The target is adenosylcobinamide kinase from Actinomycetota.

Target sequence: MRVLVTGGVRSGKSRHAEGLLVDAEHVTYIAPGRPADGSDPDWDARVALHRGRRPAHWRTVETTDVAGAVREADGTVLVDCLGTWLVAVLDDGLWDATSRAAHDAVDARVTELCDALAAQQESIVVTNEVGLGVVPSHRSGMLFRDLLGMVNQRVAVVCDEVHLVIAGRVLRI

Starting minibinder: MARNFDPDDLEEIFKNPDALVLLAQYYFQFDEDDAFEVLKGGGGFLKHFRELLKENPDESREFLRRQ

Predicted structure:
């Protein structure tokens, strides 16, 4: 079963996603993004503290190639989250691209991700619900908001269920 | 949370992970862990985000003062 878990800031969406995995024997946790490269001591100290908060029994993969990690994963996959995945995609020269060019590039990358997810038997994908919030006054915030909305719709197509988490309560769609 | 930065000193903010995490949460609606993940890699987002902050110093200062 493939589930997309969405919610706002501090909704409880990650706790809900973890609860769906309580019976899973083998979990690959995929964190989209570049690993810390050790070039900034202030960030290195924060990275060390942050990594100590993750569940020790999950296999953690930090990568910008999320579709590849999904294809190679054994057992159940947890992708947390599509927001950080979209940042990793935009970091490939797209922040300053036209909105059309960024959309076309993200559309191609989400197609690749959806194909990888559809080949998996069991996956949980966590995303942000940002479309109900205040519209950002700045181009990059508006771009991110619009593209994440499209990504969420595309990923939902390959999921069996969408779970909206609000104040720790769950609406299954 | 206790501040370890001067919200009126933009260059101090650019070097402070706690300030940057708060601002990324503000501008992009990230949870703390997500803001941390997008900032820690030192990639194009961090460069882009610093330019956003330079273009919006008053909004960023006002937000940080309330934290």
């Amino acid at each position: 079963m493939r589930v997309l878990v969405t919610g706002g800031v501090r909704s409880g969406k990650s706790r809900h996603a973890e609860g769906l995995l309580v019976d899973a024997e083998h979990v690959t946790y995929i964190a989209p993004g570049r690993p810390a490269d050790g070039s900034d001591p202030d960030w290195d100290a924060r990275v060390a503290l942050h990594r100590g908060r993750r569940p020790a029994h999950w296999r953690t993969v930090e990568t910008t190639d999320v579709a590849g990690a999904v294809r190679e994963a054994d057992g159940t996959v947890l992708v947390d989250c599509l927001g950080t995945w979209l940042v990793a995609v935009l970091d490939d020269g797209l922040w300053d691209a036209t909105s059309r060019a960024a959309h076309d590039a993200v559309d191609a990358r989400v197609t690749e991700l959806c194909d990888a997810l559809a080949a998996q038997q069991e996956s949980i994908v966590v995303t942000n619900e940002v479309g109900l919030g205040v519209v950002p006054s700045h181009r990059s915030g508006m771009l991110f908001r619009d593209l994440l909305g499209m990504v969420n719709q595309r990923v939902a197509v390959v999921c069996d269920e969408v779970h909206l988490v609000i104040a720790g309560r769950v609406l299954r769609i | 949370m206790a501040r370890n930065f001067d919200p009126d000193d933009l260059e101090e903010i650019f070097k402070n992970p706690d300030a940057l995490v708060l601002l990324a949460q503000y501008y992009f609606q990230f949870d703390e862990d997500d803001a941390f993940e997008v900032l820690k890699g030192g990639g194009g987002f961090l460069k882009h985000f610093r330019e956003l902050l330079k273009e919006n110093p008053d909004e960023s200062r006002e937000f940080l003062r309330r934290q």

Every structure and binding effect here is a computed prediction, and none is an experimental measurement.

In the starting binder, Tyr27 rests against the target's His138. Binder Phe28 sits among target Trp95, Ser140, Gly141 and Phe144, and binder Phe45 lies against target Val87 and Trp95. What is the predicted effect of Y27R, F28I and F45I together on binding?

Strongly negative. The model can no longer place the binder with confidence, so there are no new contacts to read. Removing three aromatic rings probably costs too much packing, though no single swap can be blamed. The starting design remains the parent, the best design so far.

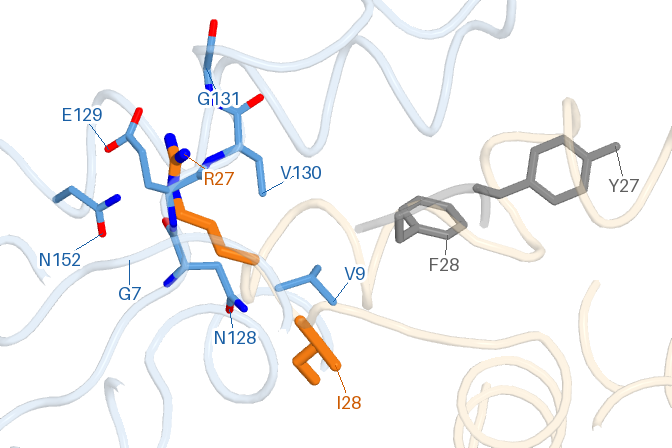
F28I and Y27R, with the variant laid onto the parent's pose near target Val9, Asn128, Glu129 and Val130, show old side chains in gray, new ones in orange and target residues in blue. Dashes in these pictures mark polar contacts in a single prediction; the description keeps to bonds found in a majority of the models.

Lys15, in the binder's first helix, only grazes the target's Asp42. Would a K15S variant bind better or worse than the parent?

Neither; the prediction is about the same. Ser15 makes no lasting contact, and elsewhere binder Glu37 loses a salt bridge to target Arg54. Neither contact seems to matter much, and the swap is not kept.

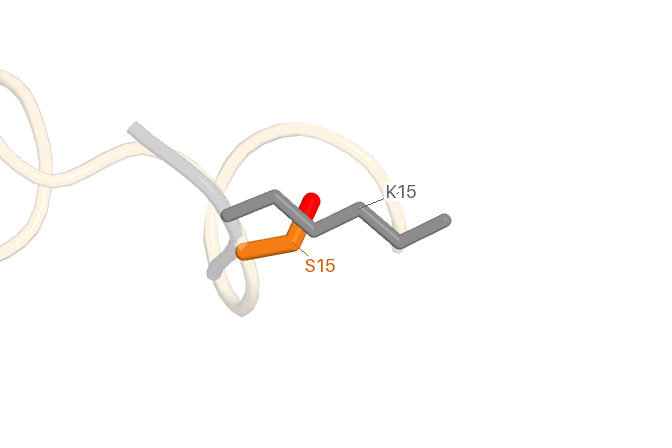
K15S is shown with no target residue close enough to draw.

Binder Tyr27 touches target His138, and binder Val38 fits against target Thr84 and Val87. The binder's loop residue Asp31 meets the target at Val9, the backbone of Arg10 and, through a salt bridge, Lys13. Do Y27I, D31A and V38Y together affect binding?

They seem to: predicted binding weakens sharply, and no reliable pose emerges. Alanine cannot make the salt bridge, and tyrosine may be too bulky for valine's place, but these effects cannot be separated from the loss of Tyr27. The parent stays.

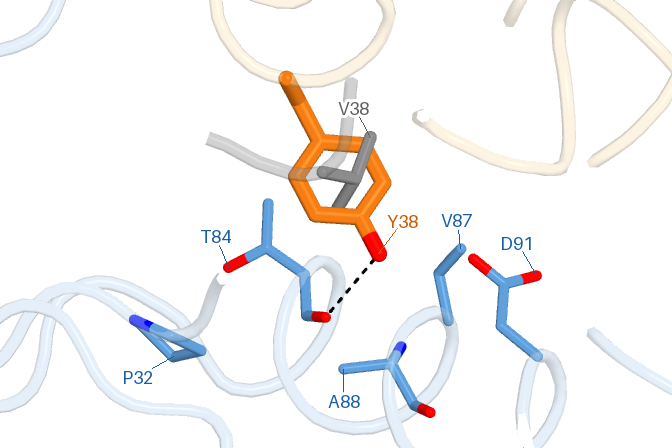
V38Y is shown with target Pro32, Thr84, Val87, Ala88 and Asp91.

In the binder's third helix, Asp33 hydrogen-bonds to target His50, and Phe36 lies along target Trp43, Arg46, Val47 and His50. Binder Lys40 reaches the target's Glu62, Trp43, Val47 and Arg34 backbone. In which direction do D33S, F36Y and K40A push binding?

Nowhere much; the prediction stays put. Ser33 still touches His50, Tyr36 keeps most of the ring's contacts, and Ala40 retains only Trp43. New contacts, including a salt bridge from binder Glu37 to target Arg51, may offset the lost polar bonds. The variant is set aside.

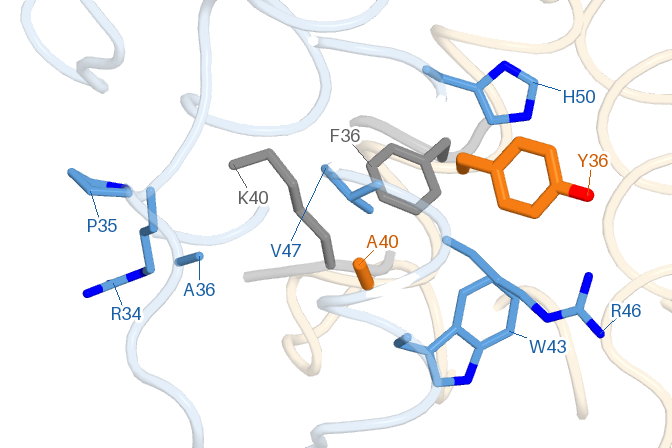
F36Y and K40A are shown near target Arg34, Trp43, Arg46, Val47 and His50.

Leu46, in the binder's fourth helix, has no stable contact with the target. Is there any binding benefit from L46R?

Yes, a predicted benefit. The new arginine forms a salt bridge with target Asp40 and leans on target Trp43. Its length and positive tip probably let it reach an acidic and aromatic patch that leucine could not use. L46R is carried forward in the new parent.

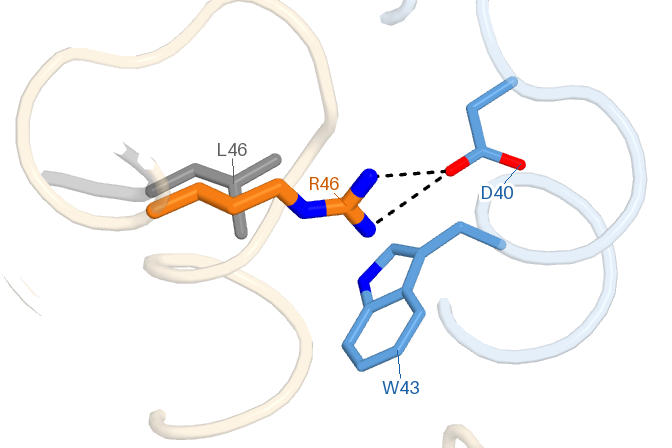
L46R is shown with target Asp40 and Trp43.

Binder Glu37 now pairs with target Arg51 and touches target Thr84, but also sits near the like charge of target Glu62. Can I order E37K without worrying about losing binding?

Going by the prediction, yes: binding should hold steady. Lys37 only brushes target Tyr29 and Asp80. Giving up a salt bridge while relieving a repulsion may be an even trade. The parent keeps its glutamate.

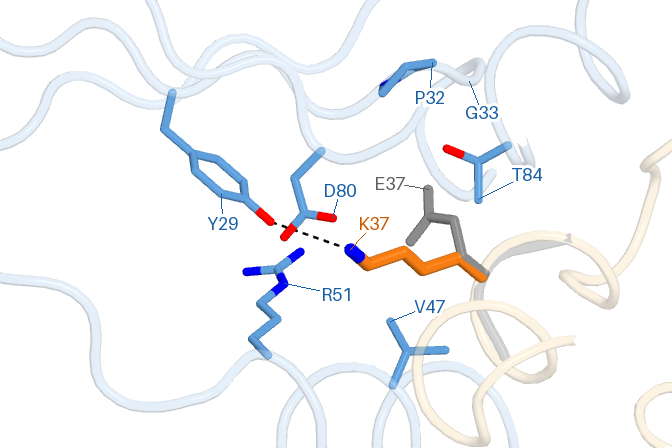
E37K is shown near target Tyr29, Arg51, Asp80 and Thr84.

On the same helix, binder Asp34 touches target Thr84 and lies close to another acid, target Asp80. What is the predicted effect of D34H on binding?

Neutral. His34 hydrogen-bonds to Asp80 and nestles against target Cys81 and Thr84. That looks like better chemistry, so the contacts do not explain the lack of gain. The swap is left behind.

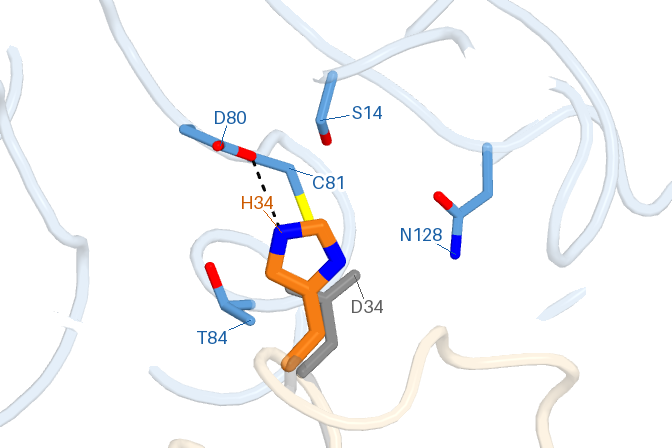
D34H is shown with target Ser14, Asp80, Cys81, Thr84 and Asn128.

Binder Met1 makes no regular contact, Glu37 pairs with target Arg51, and binder Gly44 skims target Arg34, Asp91 and Trp95. Would a variant with M1I, E37K and G44N bind better or worse than the parent?

Neither; it is computed to bind about as well. Ile1 stays free, Lys37 hydrogen-bonds to target Tyr29, and Asn44 bonds to the backbone of target Asp91. These polar bonds may only repay the cost of displacing water. The parent is unchanged.

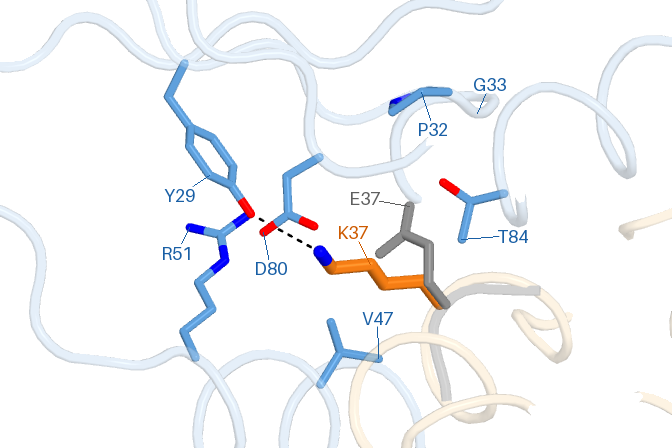
E37K is shown in this variant near target Tyr29, Pro32, Arg51 and Asp80.

Binder Val21 touches target Trp43, and binder Asp33 touches target His50. Between them, Asp31 holds its salt bridge to target Lys13. Do V21N, D31Q and D33N change how well the binder binds?

It appears so: modelled binding weakens. Asn21 lets go of Trp43, while Asn33 stays on His50. Gln31 keeps the contacts with target Val9 and Arg10 but loses the salt bridge. That missing charge is a plausible cause, as is the lost packing at position 21, and the variant cannot distinguish them. None of the swaps is kept.

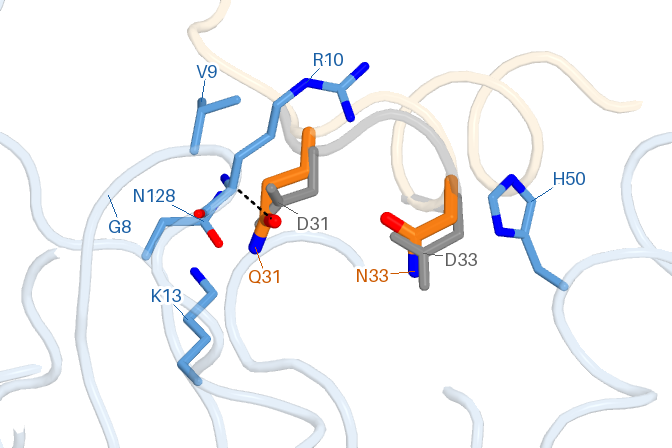
D31Q and D33N are shown near target Val9, Arg10, Lys13 and His50.

His48, in the binder's fourth helix, sits against target Trp95 and Ser140 and hydrogen-bonds to the serine. Which way does H48Q push binding?

Downward, in the prediction. Gln48 still touches Trp95, but leaves Ser140 and bonds to target Asp96. In this parent, the flat histidine ring may fill the site better than a flexible amide does. The variant is dropped.

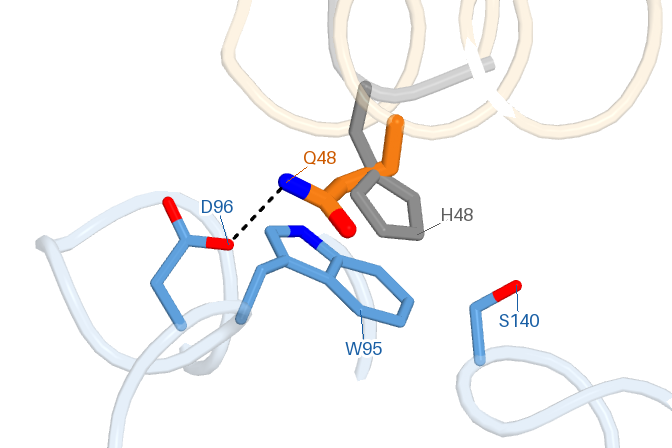
H48Q is shown with target Trp95, Asp96 and Ser140.

Binder Phe28 is surrounded by target Trp95, His138, Ser140, Gly141 and Phe144. Its neighbor Gln29 touches target Val130, and binder Phe45 covers target Val87 and Trp95. Is anything gained from F28D, Q29L and F45Y?

Nothing. The set is a large predicted liability. In the new pose, Asp28 sits at target Val9 and the Leu29 backbone bonds to target Asn128, while Tyr45 keeps the old ring's contacts. A charged group is a poor match for Phe28's largely nonpolar site, which makes F28D the likeliest culprit, though it is not tested alone. The parent stands.

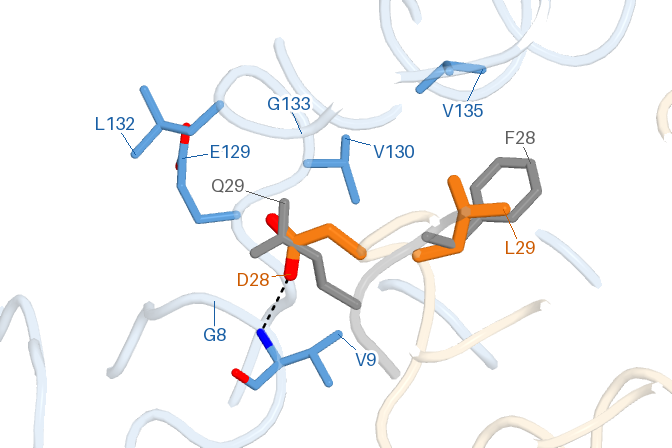
F28D and Q29L are shown near target Val9, Glu129, Val130 and Gly133, with the parent laid onto the variant's pose.

Leu20, in the binder's second helix, rests on target Trp43. Could I order L20E and expect to keep binding?

No, predicted binding drops steeply. Glu20 hardly reaches Trp43, and the other contacts are unchanged. The likely cost is putting a charge where a greasy side chain covered the indole ring, and the binder's own packing may suffer too. Leucine stays.

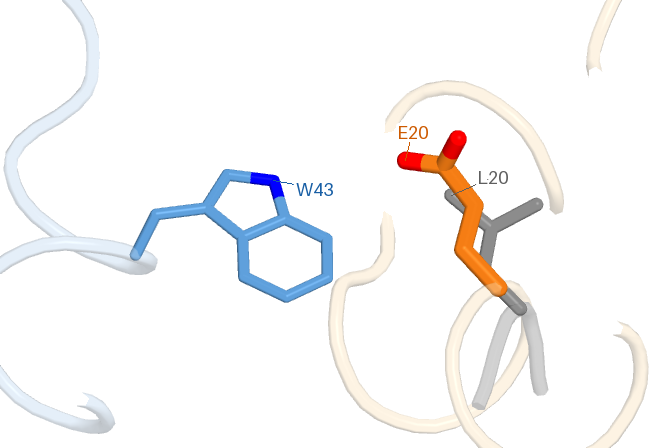
L20E is shown beside target Trp43.

Gly42, in a binder loop, makes a backbone hydrogen bond to target Arg34. What is the computed effect of G42A on binding?

Neutral. Ala42 loses that bond and makes only glancing contact with target Ser39, which suggests the bond is dispensable. The parent retains glycine.

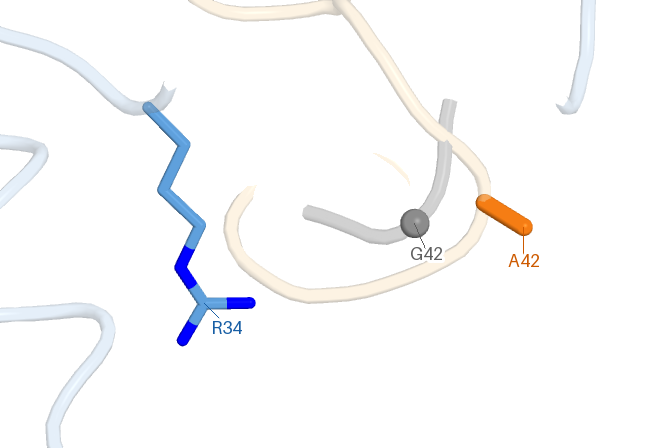
G42A is shown beside target Arg34.

Binder Gly44 has only faint contact with target Arg34, Asp91 and Trp95. Would G44N on its own bind better or worse than the parent?

Neither; modelled binding is about level. Asn44 again settles against Asp91 and bonds to its backbone. There seems to be room for a side chain here but little reward for this one, and it is not adopted.

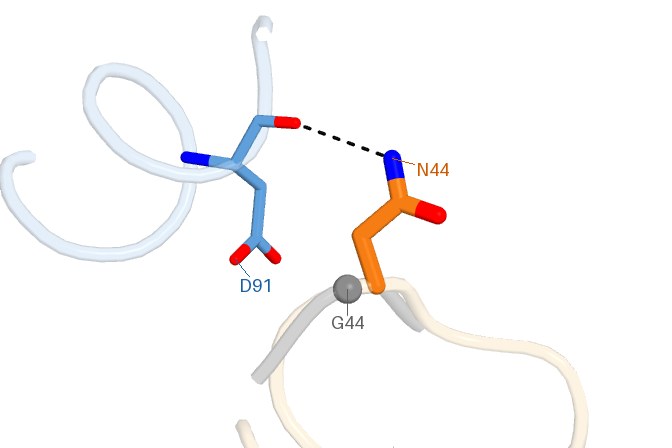
G44N is shown beside target Asp91.

Binder Phe36 lies along the target helix bearing Trp43, Arg46 and His50, with a backbone hydrogen bond to Trp43. Does F36Y alone affect binding?

It doesn't appear to in the model. Tyr36 keeps those contacts and adds target Val47, while binder Glu37 slips off target Thr84. The shared aromatic ring probably does the work, with little help from the hydroxyl. The parent is unchanged.

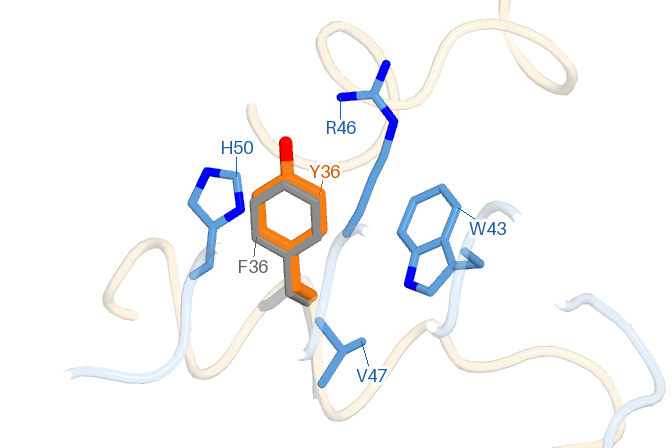
F36Y is shown with target Trp43, Arg46, Val47 and His50.

With Phe36 on that same helix, binder Gly41 makes a backbone bond to target Arg34, and binder His48 meets target Trp95 and Ser140. In which direction do F36Y, G41T and H48Q together push binding?

Upward, the model predicts. Thr41 keeps the backbone bond and adds both packing and a hydrogen bond with target Asp40. Tyr36 again picks up target Val47, and Gln48 bonds to target Asp96 while touching both Trp95 and Ser140. Elsewhere, binder Tyr26 gains target Val134 and binder Tyr27 moves from target His138 to Pro136, while binder Asp18 and Val21 lose their contacts.

Since F36Y alone is predicted to be neutral and H48Q alone harmful, threonine's hydroxyl is an appealing explanation. But G41T is never tried alone, and the gain may depend on the combination. All three swaps are kept.

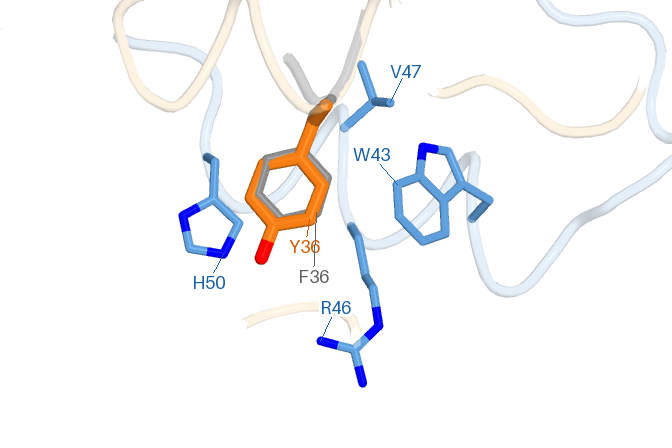
F36Y is shown in the combined variant with target Trp43, Arg46, Val47 and His50.

The best design overall carries F36Y, G41T, L46R and H48Q. It is predicted to bind far better than the start, with a confidently modelled interface.

Final sequence: MARNFDPDDLEEIFKNPDALVLLAQYYFQFDEDDAYEVLKTGGGFRKQFRELLKENPDESREFLRRQ

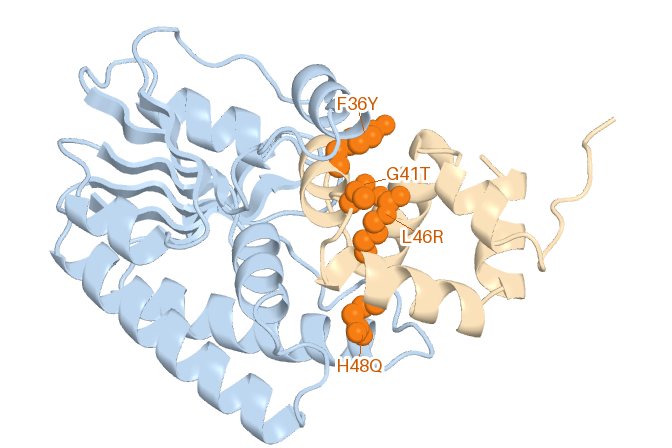
The whole final complex shows the target in pale blue and the binder in pale orange, with side chains that differ from the start as orange spheres.

For this target, the predictions favor nonpolar cover on two patches. One is the target helix around Trp43, met by binder Leu39 and a ring at position 36, either phenylalanine or tyrosine. The other spans target Val87, Trp95 and Phe144, met by binder Phe28, Phe30, Val38 and Phe45. Support for that second group comes from contacts and combined swaps, so individual contributions are uncertain.

Around these patches, the predictions favor well-matched polar groups: binder Asp31 facing target Lys13, and binder Arg46 and Thr41 near target Asp40. The arginine helps as a single swap, although its salt bridge is not among the final model's steady contacts. Glutamine at binder position 48 is favored only in the company of Tyr36 and Thr41.

The predictions argue against an acid in place of binder Leu20, and against combinations that remove the Phe28 ring or the Asp31 charge. Extra hydrogen bonds from binder positions 34, 37 and 44 leave computed binding about where it was, so a new contact alone is not enough reason to keep a swap.